# Reading a minibinder's interface with a Bacillales RNA polymerase

The target, from a Bacillales RNA polymerase and possibly a single domain of it: MKKSRQDELEVIYLAFAKPLYFYLVKLTGSDTMAEELVQETFYRATLSLDLYEGGQVKSWLFKVARHAYMDEWRKRKRWGWVPFYDYLSNSKELVTPYGVPEDDMKIKELTREVKDILILLPENYRSILYLREYQQFSYEELASTLDISLNQVKINMYRARQRFKLLASRLGKDFERGENDGME

The starting binder, 68 residues long: MKKKKKKKKIKKLKKAIKALLKLADKIEKRAPKNGGKDGDLTPDEQKEFARLYRLLVDAVDEIEELSK

The binder is a pair of helices joined by a loop, set against a mostly helical site. Helix 1 runs past target I107, V114, L171 and F175. Helix 2 meets target L129, Y130, E133 and Y134, while the loop sits by target Y158 and R161.

All structures and effects on binding here come from a prediction model, and none is measured. Each mutant is built on the best design so far, the baseline, and compared with it.

## Helix 2 at target E133 and Y134

We begin with A50S, at a binder alanine that rests against target E133. Should it be adopted, the target is predicted to be held about equally tightly. The serine adds a hydrogen bond to E133, while binder V60 loses touch with target K115. The new bond may only repay the cost of shedding water, and the alanine stays.

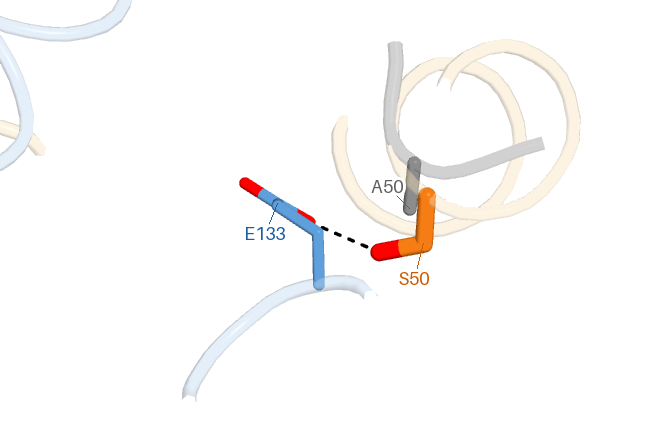
Binder substitution A50S beside target E133, with the old side chain in gray, the new one in orange and target residues in blue. In every panel, a dashed line is a polar contact in that particular model; the text goes by what most predictions agree on, which may be fewer bonds.

F49V replaces a binder ring that packs against target E133 and R161. The binder bearing it is predicted to stick worse than the baseline. Valine makes no lasting contact with the target, and binder R54 loses its hydrogen bond to the E133 backbone. A short, branched side chain probably cannot span the gap, so F49 remains.

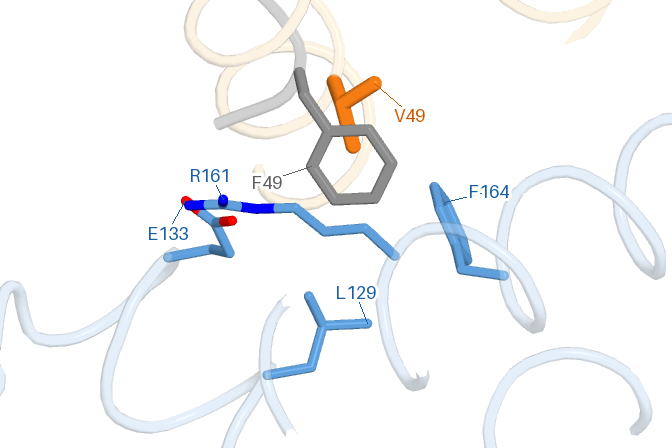
Binder substitution F49V with target L129, E133, R161 and F164.

Binder R54, which makes that backbone bond and also lies against target Y134, is the site of R54L. Predicted binding drops sharply. The model cannot place this mutant on the target with confidence, so there are no new contacts to read. Leucine's side chain cannot donate a hydrogen bond, a plausible part of the problem, and it is dropped.

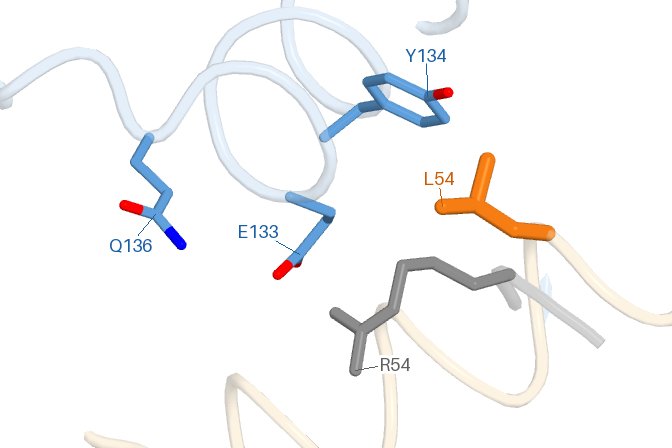
Binder substitution R54L with target E133, Y134 and Q136.

R54H puts a polar ring in place of the same arginine. With it, the target is expected to be held more weakly than by the baseline. Histidine still packs against Y134 but misses the E133 backbone. Together, these mutants suggest that the position needs both reach and a hydrogen bond donor, and R54 is kept.

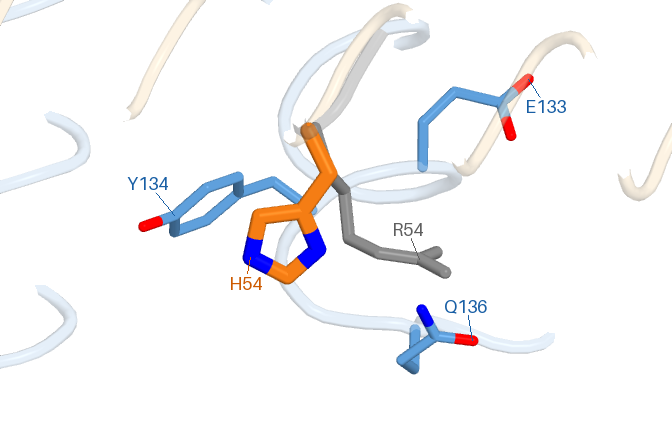
Binder substitution R54H with target E133, Y134 and Q136.

## The loop at target R161

L41K puts a charge on a binder loop residue that leans on target R161. This binder sticks about as well as the baseline in the model. Lysine keeps that contact and forms a salt bridge with target E133, but it also sits near the positive charges of target R132 and R161. Attraction and repulsion may cancel, though hydrogen bonds shift elsewhere too. L41 stays.

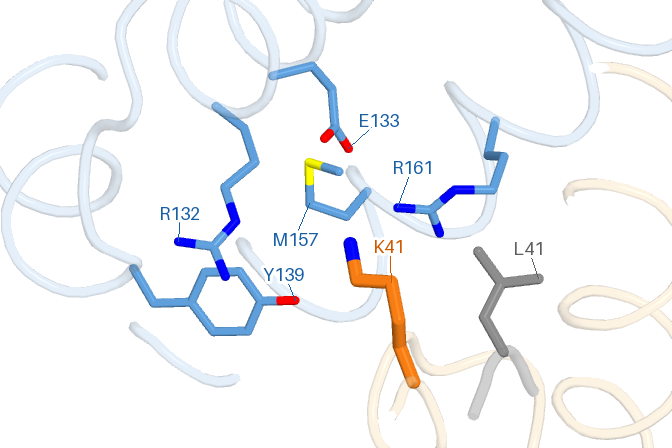
Binder substitution L41K with target R132, E133, Y139, M157 and R161.

## The hydrophobic middle of the site

Next is I17L, at a helix 1 residue that touches target L171. Computed binding rises, and this mutant becomes the baseline. Leucine touches L171 too, and binder Y53 actually loses contact with target Y130 and F164, so the contacts do not explain the gain. Leucine generally suits a helix better than isoleucine, which may contribute.

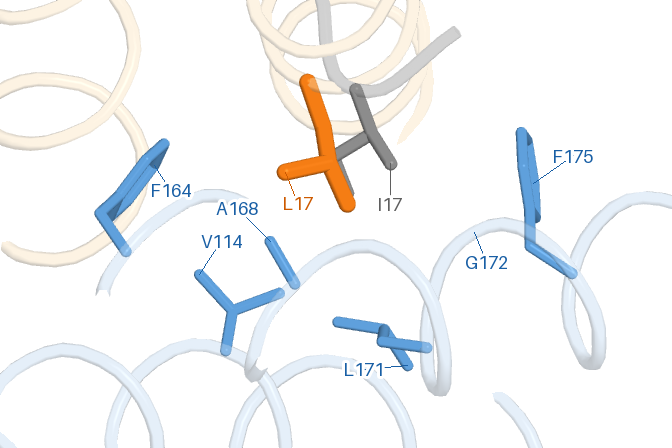
Binder substitution I17L with target V114, F164, A168, L171, G172 and F175.

Y53F removes the hydroxyl from a binder ring that now sits against target L118, L129 and E133. Should it be adopted, the predicted hold on the target is about the same. The phenylalanine contacts E133, Y134 and F164 instead, suggesting that a ring can settle here in more than one way. Y53 is retained.

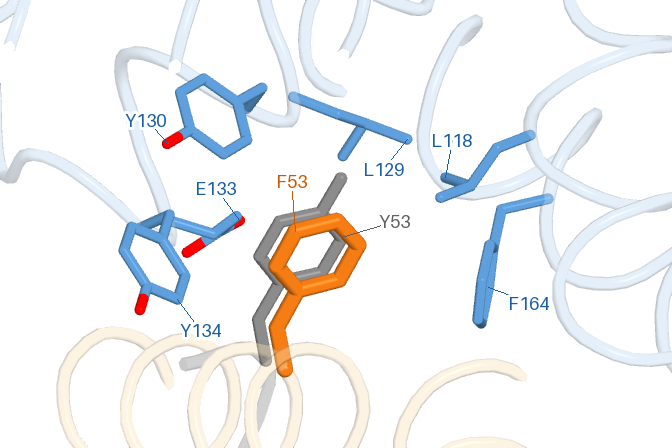
Binder substitution Y53F with target L118, L129, Y130, E133, Y134 and F164.

## Around target E133 again

A50K swaps the small binder residue beside target E133 for a long, positive one. The binder bearing it is predicted to stick worse than the baseline. Lysine lies against target E133 and Q136 without forming a salt bridge, and binder D38 loses its salt bridge with target R161. Since serine is tolerated, bulk or charge seems the likely trouble. A50 stays.

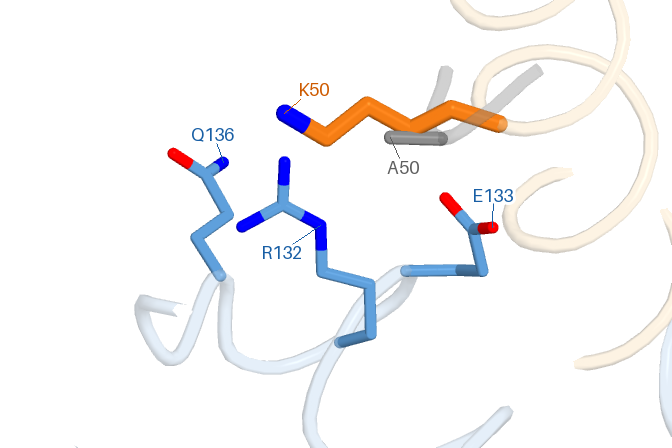
Binder substitution A50K with target R132, E133 and Q136.

F49Y adds a hydroxyl to the binder ring lying against target E133 and R161. Binding rises, per the model, and the baseline now carries I17L and F49Y. Tyrosine keeps those contacts, binder Q46 gains hydrogen bonds to both residues, and binder Y53 regains target Y130. Some contacts go, including the salt bridge from binder K18 to target E179. A ring with a polar tip plausibly suits these charged neighbors, keeping the reach that valine lacks.

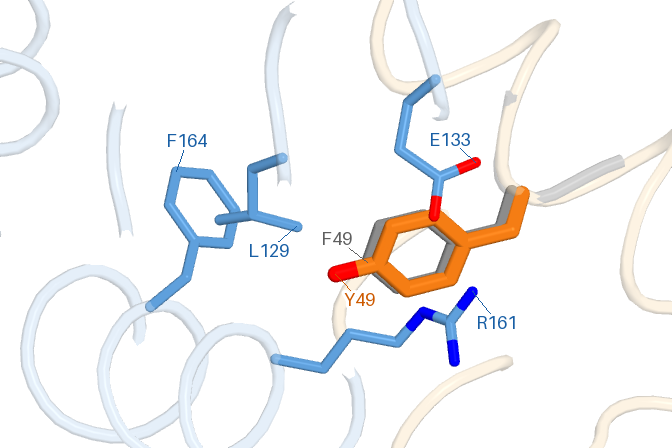
Binder substitution F49Y with target L129, E133, R161 and F164.

## Along helix 1 and into the loop

This mutant combines I10A, E28D and D40E. Beforehand, binder I10 packs against target I107, binder E28 pairs with target K165, and binder D40 only grazes target Y139 and K154. With these substitutions, the target is predicted to be held more tightly, and all three join the baseline.

A10 still meets I107, D28 keeps the K165 salt bridge, and the longer E40 forms one with K154. Binder K6 also pairs with target D104. The added charge pairs may help, but no single substitution can take the credit.

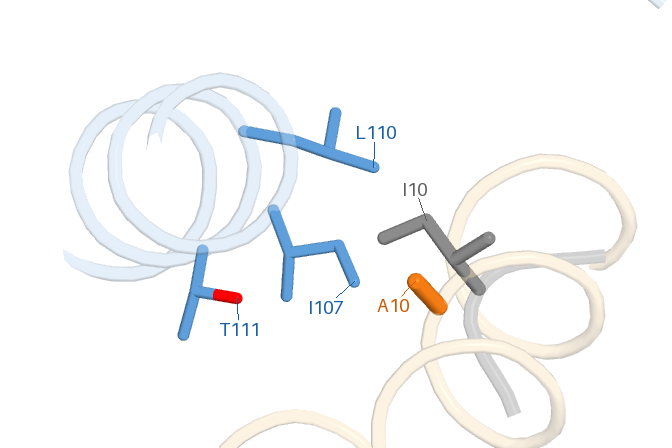
Binder substitution I10A, one of this mutant's changes, with target I107, L110 and T111.

## Aromatic contacts across the site

Y53F returns on this baseline, where binder Y53 touches target L118, L129, Y130, E133 and Y134. The mutant is predicted to stick about as well as the baseline. Phenylalanine keeps all those neighbors, while binder R54 moves its backbone hydrogen bond from target E133 to Y134. Again the hydroxyl looks dispensable, but Y53 stays.

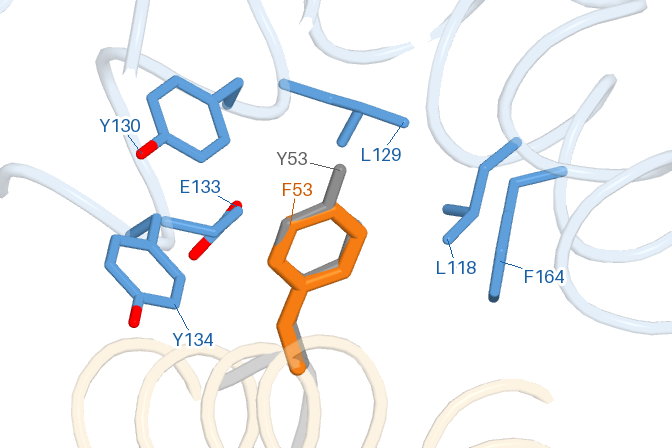
Binder substitution Y53F with target L118, L129, Y130, E133, Y134 and F164.

D38Y changes a binder loop residue that rests on target Y158. Modelled binding holds steady. The new ring only brushes Y158, so it apparently finds no useful stacking partner. D38 remains.

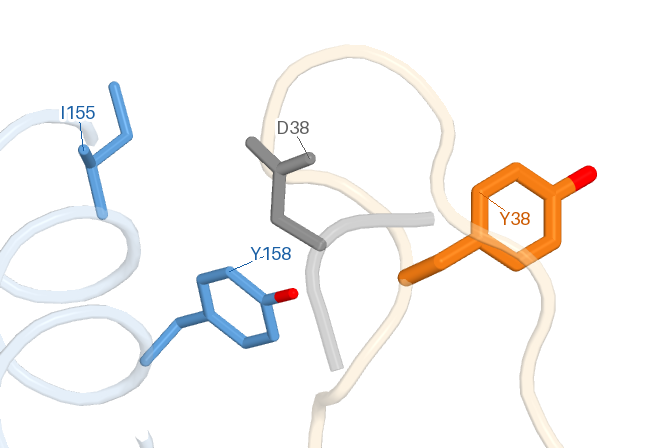
Binder substitution D38Y with target I155 and Y158.

K18I replaces a binder lysine that, in this baseline, lies against target F175 and pairs with target E179. Should it be adopted, the target is expected to be held about equally tightly. Isoleucine keeps the F175 contact and gives up the salt bridge, which suggests that this charge pair adds little. K18 is kept.

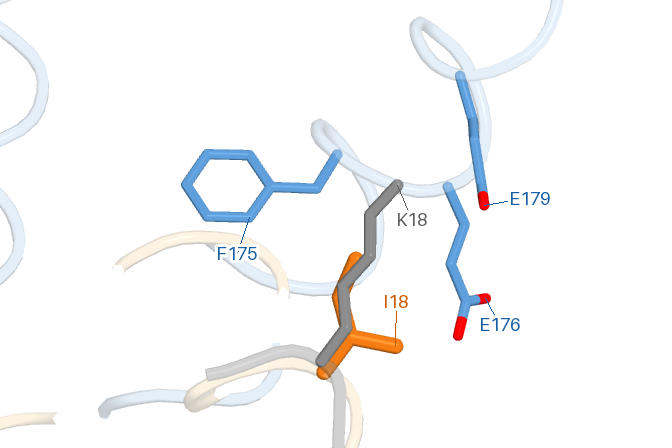
Binder substitution K18I with target F175, E176 and E179.

## Near target L110 and V114

K3M, L13V and A50S come together here. Binder K3 hardly reaches target P101, binder L13 packs against target L110 and V114, and binder A50 sits by target E133. This binder sticks about as well as the baseline in the prediction. M3 meets target D103 and D104, V13 keeps leucine's partners, and S50 again hydrogen bonds to E133. Each may be neutral, or their effects may offset. None is carried forward.

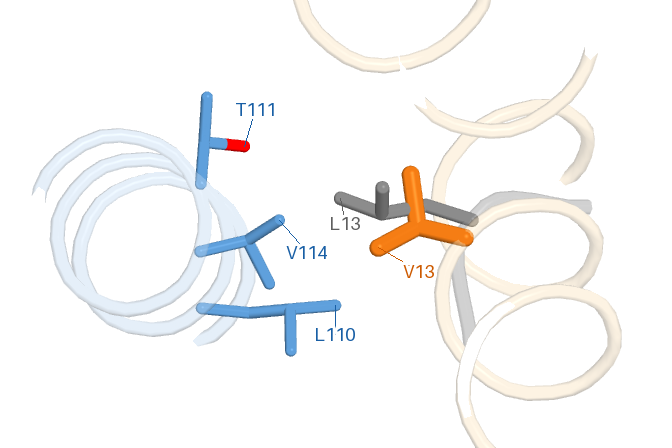
Binder substitution L13V, one of this mutant's changes, with target L110, T111 and V114.

L17M alters the binder leucine now touching target L171 and F175. Predicted binding stays about level. Methionine contacts target V114, I117 and F164 instead, seemingly trading one hydrophobic patch for another. L17 stays.

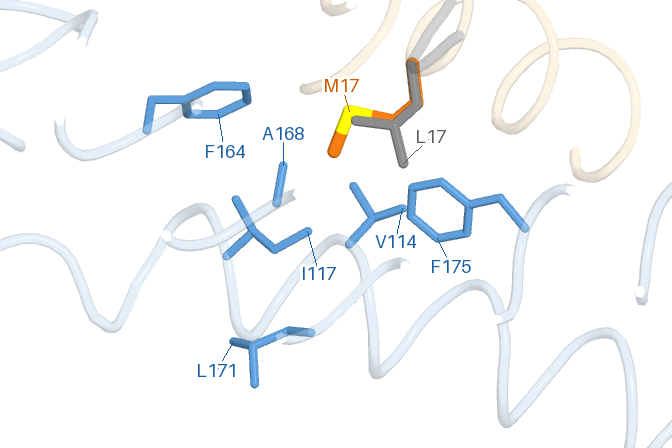
Binder substitution L17M with target V114, I117, F164, A168, L171 and F175.

## The whole interface

The best design carries I10A, I17L, E28D, D40E and F49Y. It is predicted to bind far better than the start, and the model is confident in its interface.

Its sequence: MKKKKKKKKAKKLKKALKALLKLADKIDKRAPKNGGKDGELTPDEQKEYARLYRLLVDAVDEIEELSK

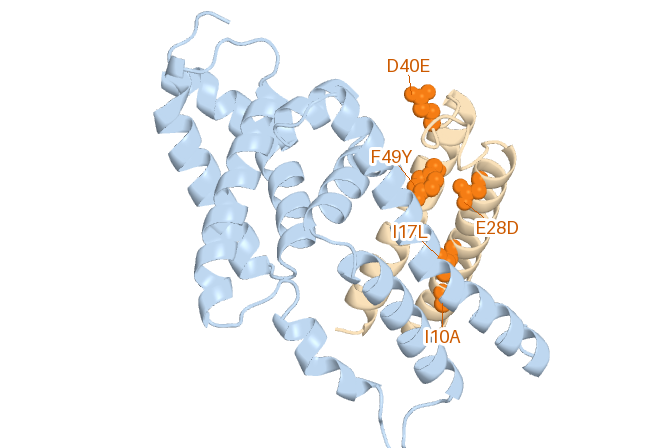
The final complex, with the target in pale blue, the binder in pale orange and side chains that differ from the start as orange spheres.

The predictions favor a binder built around target E133, Y134 and R161. Among the residues tried, that means arginine at binder position 54 to reach the target backbone, an aromatic ring at 49, preferably tyrosine, and a small alanine or serine at 50. At binder 53, tyrosine and phenylalanine do about equally well.

Along the target's hydrophobic stretch, leucine at binder 17 is favored over isoleucine, with methionine a comparable option. Binder L13, L20, L21, L56, V57 and V60 supply more packing, though most were never varied. Acidic residues at binder 28 and 40 complement target K165 and K154, with D28 and E40 supported only as a package with A10.

The substitutions to avoid, according to the model, are valine at binder 49, lysine at 50, and histidine or especially leucine at 54. An extra hydrogen bond or salt bridge does not by itself promise better predicted binding.